# Antibody Fv variants against a WGR domain-containing protein

A tryptophan on a β-strand, in a surface rich in lysine and arginine, distinguishes this site on a WGR domain-containing protein. All structures and outcomes described here were predicted computationally, and none was measured in the laboratory.

Target sequence: MNLFWIKENKYYKIIFQPTLFGTMDVICAWGRIGGNLGNYKVISSKDNKDIELIIEDIKKRRKQRGYSLCS

Starting Fv: VH: EVQLVESGGGLVKPGGSLRLSCAASGFTFSDYWMHWVRQTPEKRLEWVATINQDGSETYFPDSVKGRFTISRDNAKNSLYLQMNSLRAEDTAVYYCARALQRGGEGDSRQMAVWGQGTTVTVSS VL: DIVMTQTPLSLSVTPGQPASISCKSSQRLEDKADEDVLNWYLQKPGQSPQLLIYYAKKRFSGVPDRFSGSGSGTDFTLKISRVEAEDVGVYYCMQGLSMPFTFGGGTKVEIK

Structure prediction before any mutation:
Amino acid sequence: MNLFWIKENKYYKIIFQPTLFGTMDVICAWGRIGGNLGNYKVISSKDNKDIELIIEDIKKRRKQRGYSLCS
Amino acid sequence: EVQLVESGGGLVKPGGSLRLSCAASGFTFSDYWMHWVRQTPEKRLEWVATINQDGSETYFPDSVKGRFTISRDNAKNSLYLQMNSLRAEDTAVYYCARALQRGGEGDSRQMAVWGQGTTVTVSS
Amino acid sequence: DIVMTQTPLSLSVTPGQPASISCKSSQRLEDKADEDVLNWYLQKPGQSPQLLIYYAKKRFSGVPDRFSGSGSGTDFTLKISRVEAEDVGVYYCMQGLSMPFTFGGGTKVEIK
Repeated sequence: MNLFWIKENKYYKIIFQPTLFGTMDVICAWGRIGGNLGNYKVISSKDNKDIELIIEDIKKRRKQRGYSLCS
Repeated sequence: EVQLVESGGGLVKPGGSLRLSCAASGFTFSDYWMHWVRQTPEKRLEWVATINQDGSETYFPDSVKGRFTISRDNAKNSLYLQMNSLRAEDTAVYYCARALQRGGEGDSRQMAVWGQGTTVTVSS
Repeated sequence: DIVMTQTPLSLSVTPGQPASISCKSSQRLEDKADEDVLNWYLQKPGQSPQLLIYYAKKRFSGVPDRFSGSGSGTDFTLKISRVEAEDVGVYYCMQGLSMPFTFGGGTKVEIK
């Protein structure tokens, strides 16, 4: 499941990526809409509870920063 | 547990060279950007070098550019700092540091885990 | 280069009382994700620096909740709600927005 936010001409998105160790990585990517290069980071998670906390933190911070969730 | 252990510090005369090593354990070394930071006798902290995951990108402040080289050997979980043309102002405790999280340039700038440091003294 | 200015240079605190340290940057520290790339470190006597706060306000793992960060843009504050003996040391802010990465000059916190 992917989440996608927009603020003016900027985007922020997350992608969930299974690891070889049975855990889940949370990939965060951001940049300008229509731009060639953005930035990203990878947040390791330990279990489903950890993933929920990571997602909740990201949703809260994106809203505080004025982003609108699109999907 | 995540550990970083620096070595290779010592006393060296101006104009000399020294190679520092940092042995990493407890994490997947090749996933992380790595840094060198030094602390002067006046206790100021100064960034010295950064290297990305595969060593294809290296970065330095003007004060050491051209004199210092950063490298890594991911097979040996080791980070290196080659210091040439040393000056008295290079006297410091040198720390290696690991980025907070894996990824691109963003979180690579958050030096989360630091080693214990190795002392370099440059004097006549 | 982004200049990081810390005040005060030193702080003498009665145990159990609050402490507040200011860090000001010469440029705004918001990145392209609108996050302030400002870190706080504590160096206890005889130890290496340890990360306390990143992104101006987020506590690093294992850091007690008596430590909090606030501020945005160019003005940042580290607060210790109740200073304990183990909080003694030198506190540094650092900007990670652009190279060269730069540190504040440090604030020495001691118990009186």

Binder residues are marked HC (heavy chain) or LC (light chain) and numbered sequentially along each chain; unmarked residues belong to the target. At the start, CDR-H3 lay along the target strand spanning Y40 to S44, while CDR-L1 reached W30 and a helix bearing R61, R62 and R65. Each variant was made from the working design, the best one up to that point.

## 1. LC K32S

LC K32, in CDR-L1, only grazed K10, W30 and Y67. The serine variant was thought to leave the Fv about as able to bind the target, and was not retained. The serine hydrogen-bonded to W30 and LC D36 gained a salt bridge to R65, apparently with little net benefit.

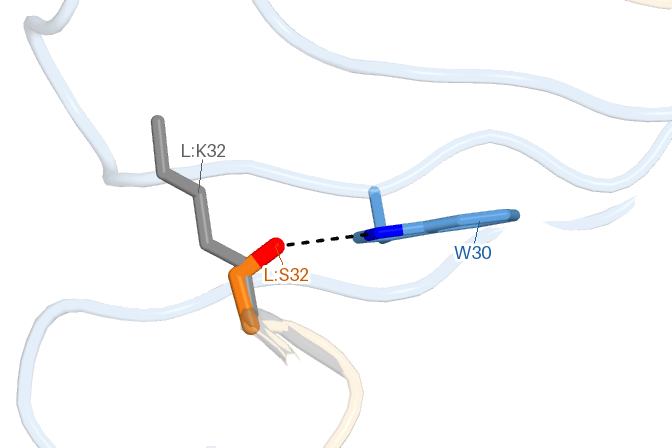
LC K32S beside target W30, with the old side chain in gray, the new one in orange and the target in blue. The close-ups each come from a single predicted structure, whose polar contacts are dashed; the text goes by what most predictions agree on, which may be fewer bonds.

## 2. HC R102I + LC K32E

HC R102, in CDR-H3, formed a salt bridge with D25, hydrogen-bonded to S44, and held V42 through packing and backbone pairing; LC K32 made only glancing contacts. The variant's predicted affinity decreased sharply, and it was discarded. No reliable pose emerged. Isoleucine cannot pair with D25, a plausible cause, although the changes were not separated.

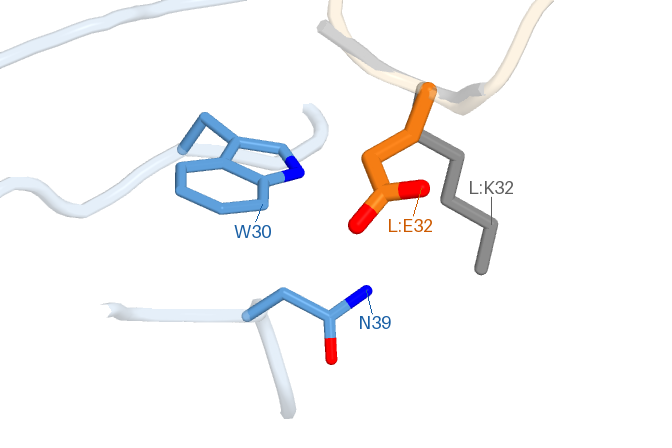
LC K32E near target W30 and N39, with the variant superimposed on the earlier pose.

## 3. HC R102S

Here the arginine contacting D25, V42 and S44 was replaced alone. Modelling placed the variant far below the working design, which stood. Its binding position was uncertain, but serine is uncharged and probably too short to reach D25.

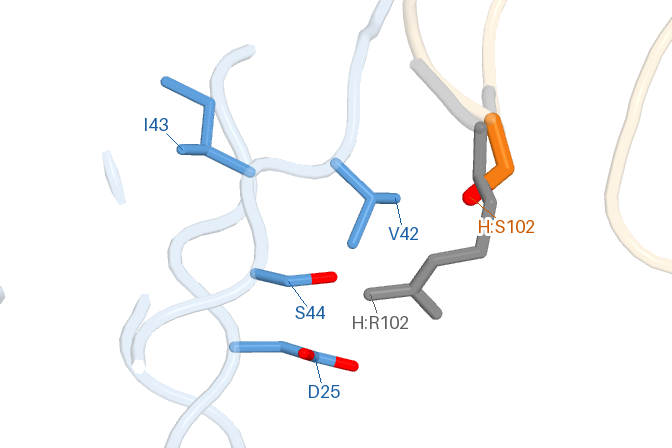
HC R102S overlaid on the earlier pose, with target D25, V42, I43 and S44.

## 4. HC Q101Y + LC F60H

HC Q101, in CDR-H3, brushed V42 and I43, while LC F60, in CDR-L2, had no persistent target contact. The pair yielded a binder predicted to be tighter, which became the working design. The tyrosine packed against K41 and I43, LC Y55 gained a hydrogen bond to K41, and the histidine remained unengaged. A ring covering these strand side chains may explain the gain, though neither change was tried alone.

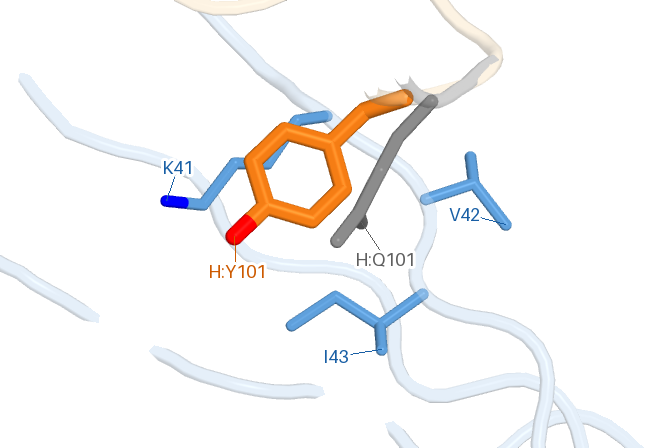
HC Q101Y with target K41, V42 and I43.

## 5. LC A33V

LC A33, in CDR-L1, rested against Y12 and W30 and made a backbone hydrogen bond to R62. In the predictions, valine appeared to compromise binding severely, so alanine stayed. The complex could not be modelled with confidence. The space beside the aromatic rings probably admits a methyl group but not a branched side chain.

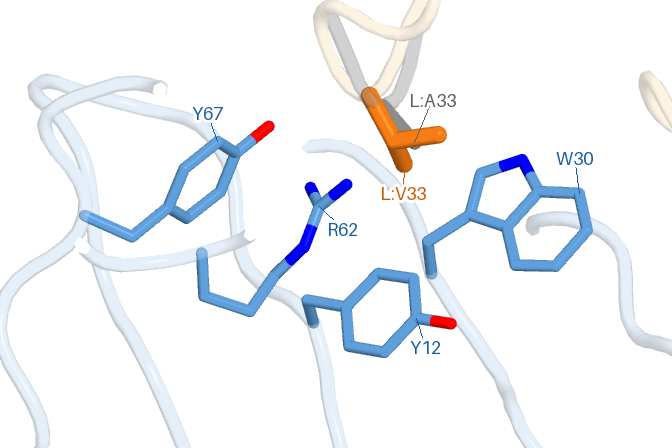
LC A33V with target Y12, W30, R62 and Y67.

## 6. HC R102K + LC K32E

HC R102 engaged D25, V42 and S44, and LC K32 lay loosely by K10, W30 and Y67. The variant was expected to bind about as well as the working design and was not adopted. The lysine kept the D25 salt bridge and the V42 contacts but not the S44 bond. The glutamate paired with R32 and made a backbone hydrogen bond to Y67, while LC D34 lost its bond to Y67. Positive charge at HC 102 seemed to preserve the essential interaction, although the changes could have offset each other.

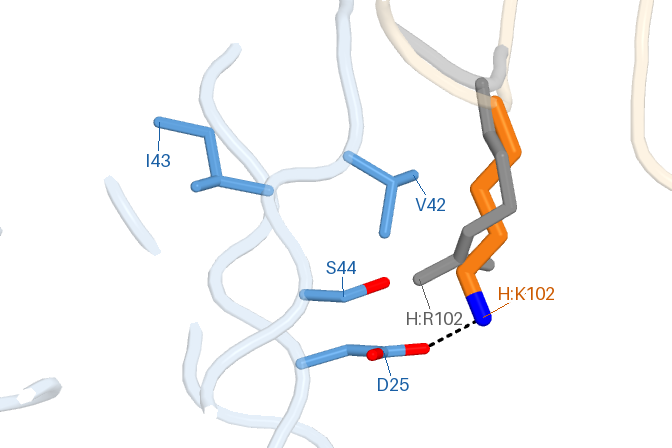
HC R102K with target D25, V42, I43 and S44.

## 7. HC G103P + LC E35D

HC G103, in CDR-H3, lightly touched Y40 and V42; LC E35, in CDR-L1, formed salt bridges with R61, R62 and R65. Computed affinity fell steeply, and both changes were dropped. Without a dependable pose, the cause remained open. Proline could distort the backbone beside the target strand, and the shorter aspartate could fall short of the arginines.

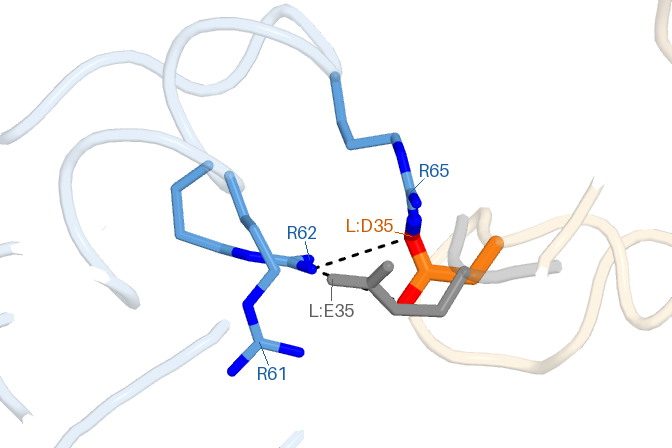
LC E35D with target R61, R62 and R65.

## 8. HC D107A

In the working design, HC D107 of CDR-H3 lay against K41 and formed a salt bridge with it. The prediction placed the alanine variant higher, and it was carried forward. Alanine kept the packing without the salt bridge, so the contacts did not explain the gain. Perhaps the ion pair had not repaid the cost of stripping water from the carboxylate.

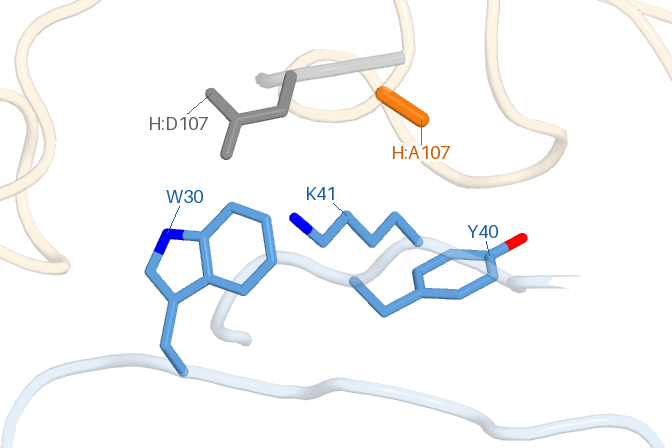
HC D107A with target W30, Y40 and K41.

## 9. HC R102I + LC D34Y

HC R102 was paired with D25. LC D34, in CDR-L1, formed salt bridges with K7 and K10, and both packed against and hydrogen-bonded to R65 and Y67. Together the changes yielded a far looser binder in the model and were rejected. No trustworthy pose was obtained. Each removed a charge complementary to the target, so either could have been responsible.

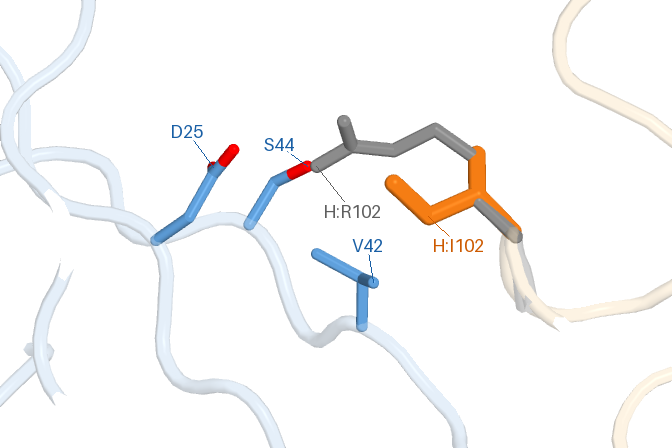
HC R102I superimposed on the earlier pose, with target D25, V42 and S44.

## 10. HC G103P + LC E35D

This pair was applied again, now alongside HC A107, with HC G103 skimming Y40 and K41 and LC E35 still bridging the helical arginines. It again appeared to weaken predicted binding greatly and was set aside. The pose was once more unresolved, suggesting that HC A107 did not relieve whichever constraint the pair violated.

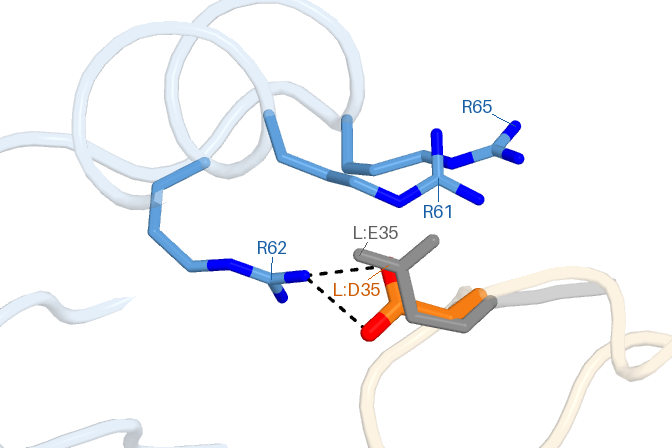
LC E35D beside the target arginines R61, R62 and R65.

## 11. HC Y101E + HC G103I

HC Y101 covered K41 and I43, whereas HC G103 scarcely met Y40 and K41. The variant was thought to leave the Fv much less able to bind, and was not kept. The glutamate retained the packing and added a salt bridge to K41, and the isoleucine packed against Y40 and V42. However, backbone hydrogen bonds were lost between HC G104 and Y40, and from HC E105 and HC G106 to N39. The new side-chain contacts probably came at the expense of the loop's fit along the strand.

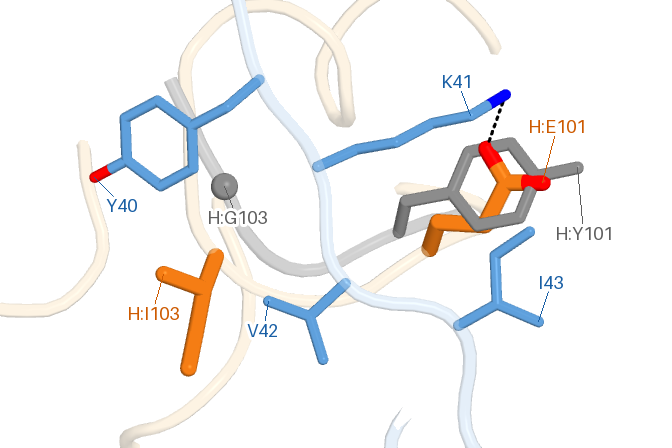
HC Y101E + HC G103I with target Y40, K41, V42 and I43.

## 12. HC Y101G

This change alone removed the ring lying on K41 and I43. Predicted affinity decreased greatly, and the tyrosine was retained. Glycine made no lasting target contact, which supported a role for packing here, although added loop flexibility may also have contributed.

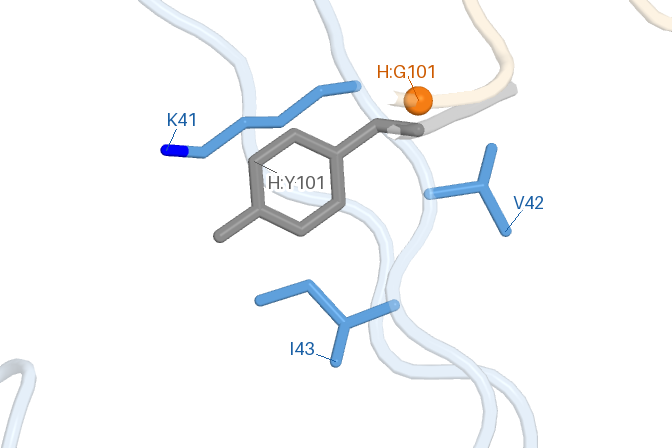
HC Y101G with target K41, V42 and I43.

## 13. HC G104T + LC K32D

HC G104, in CDR-H3, paired with the backbone of Y40, and LC K32 still only grazed K10, W30 and Y67. Modelling placed the variant above the working design, which it replaced. Threonine kept the pairing, packed against N39 and Y40, and added hydrogen bonds to both. Aspartate packed and formed a salt bridge with R32, and made a backbone hydrogen bond to Y67. Hydrogen bonds from HC E105 to N39, LC D34 to Y67 and LC Y55 to K41 disappeared. Closer strand contact, better charge matching or both presumably outweighed these losses.

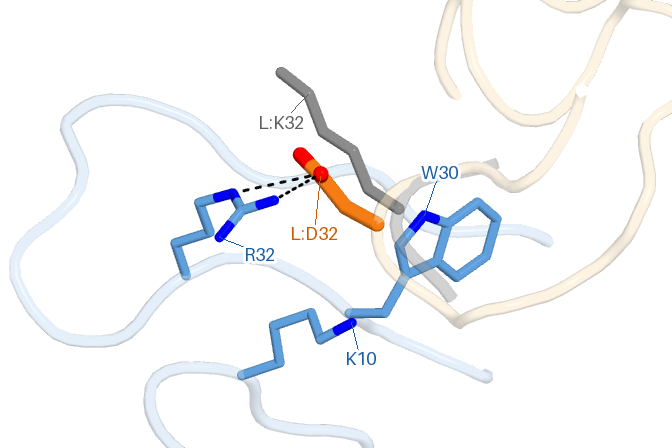
LC K32D with target K10, W30 and R32.

## 14. LC D32W + LC K58H

LC D32 was paired with R32, while LC K58, in CDR-L2, formed a salt bridge with D57 and leaned on R61. The changes yielded a binder computed to be far looser and were abandoned. Tryptophan packed against K10 and R32, and histidine packed against and hydrogen-bonded to R61. Neither position kept its salt bridge, and the neutral contacts seemingly did not compensate.

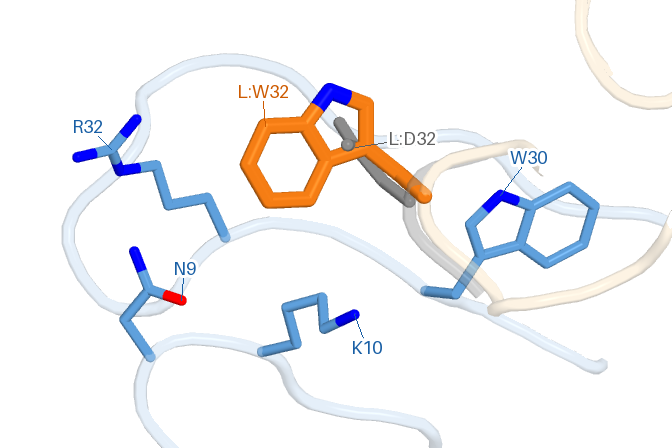
LC D32W with target N9, K10, W30 and R32.

## 15. HC Y101F + LC M99K

HC Y101 lay on K41 and I43; LC M99, in CDR-L3, had no stable contact with the target. The pair appeared to boost predicted binding and entered the working design. Phenylalanine preserved the packing, the lysine remained unengaged, and LC Y55 regained its hydrogen bond to K41. The hydroxyl at HC 101 thus seemed dispensable, but the contacts did not show which change helped.

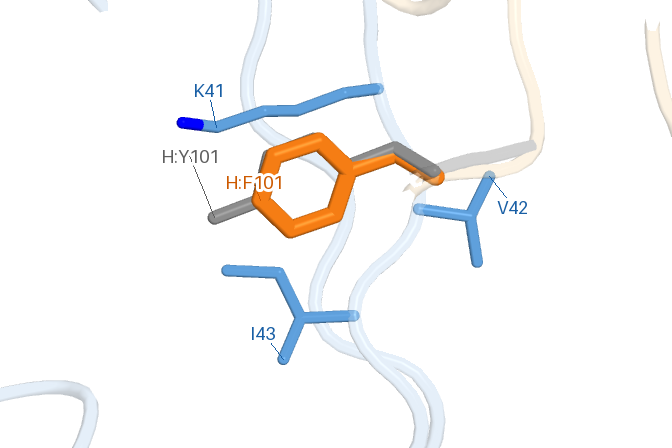
HC Y101F with target K41, V42 and I43.

## 16. HC G103R + HC G106A

In CDR-H3, HC G103 brushed Y40 and K41, and HC G106 made a backbone hydrogen bond to N39. The variant was expected to be far less able to bind and was not carried forward. Arginine packed against V42 and alanine against W30 and N39, but HC T104 lost its N39 contacts and its backbone pairing with Y40. Added bulk at one or both glycines probably shifted the loop.

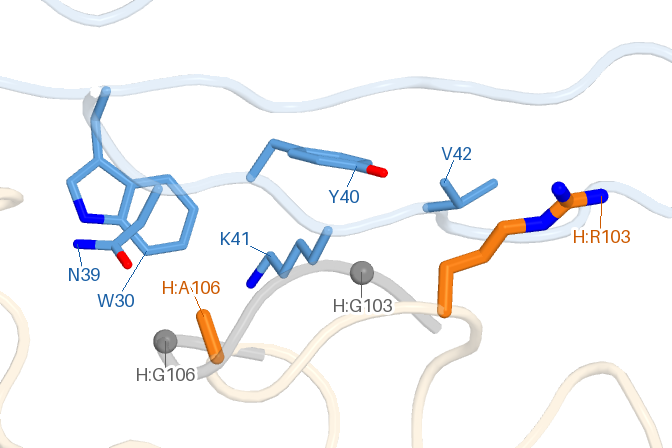
HC G103R + HC G106A with target W30, N39, Y40, K41 and V42.

## 17. HC R102Y + HC E105V

HC R102 held D25, V42 and S44, while HC E105, in the same loop, hardly touched N39. Modelled affinity dropped sharply, leaving the working design unchanged. Tyrosine kept the V42 contacts, but lost the S44 bond and offered D25 only a hydrogen bond; valine remained marginal at N39. Loss of the salt bridge was the likelier cause.

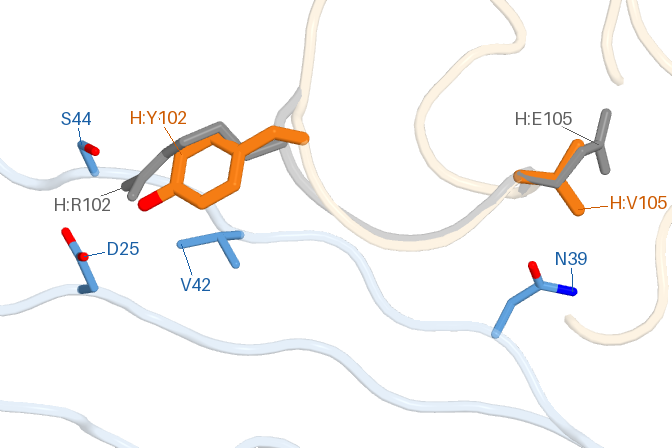
HC R102Y + HC E105V with target D25, N39, V42 and S44.

## The best design and the target's preferences

Variant 15 was the best overall, carrying HC Q101F + HC G104T + HC D107A + LC K32D + LC F60H + LC M99K. It was predicted to bind far better than the starting Fv, with a confidently modelled interface.

Final Fv: VH: EVQLVESGGGLVKPGGSLRLSCAASGFTFSDYWMHWVRQTPEKRLEWVATINQDGSETYFPDSVKGRFTISRDNAKNSLYLQMNSLRAEDTAVYYCARALFRGTEGASRQMAVWGQGTTVTVSS VL: DIVMTQTPLSLSVTPGQPASISCKSSQRLEDDADEDVLNWYLQKPGQSPQLLIYYAKKRHSGVPDRFSGSGSGTDFTLKISRVEAEDVGVYYCMQGLSKPFTFGGGTKVEIK

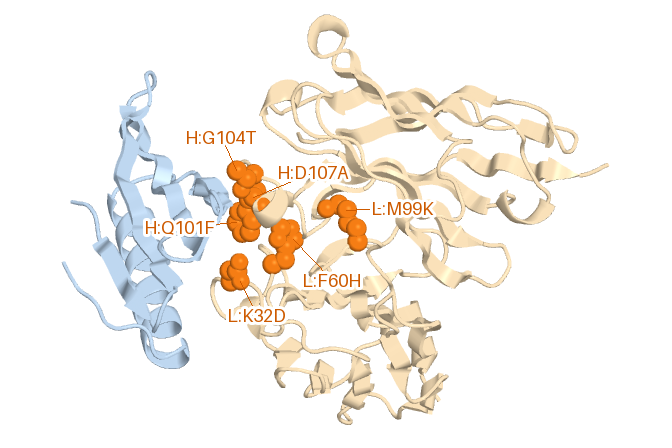
The final complex, with the target in pale blue, the binder in pale orange and side chains that differ from the start as orange spheres.

Along the target strand, the predictions favored an aromatic ring at HC 101 over K41 and I43, and a long, positively charged side chain at HC 102 facing D25. They also favored alanine over aspartate at HC 107, and a loop that kept its backbone bonds to N39, Y40 and V42, as it did with HC G103, HC T104 and HC G106. At the basic patch, they favored an acidic CDR-L1, with LC D32 facing R32, LC D34 facing K7 and K10, and LC E35 among R61, R62 and R65. The small LC A33 fitted against Y12 and W30, and LC K58 complemented D57.

The clearest things to avoid were an uncharged residue at HC 102, removal of the side chain at HC 101 and branching at LC 33. Replacing HC G103 or HC G106, or disturbing the light chain's salt bridges, was also disfavored, although that evidence came only from paired changes. Overall, the predictions favored matched charges and an intact backbone fit over extra side-chain contacts gained at their expense.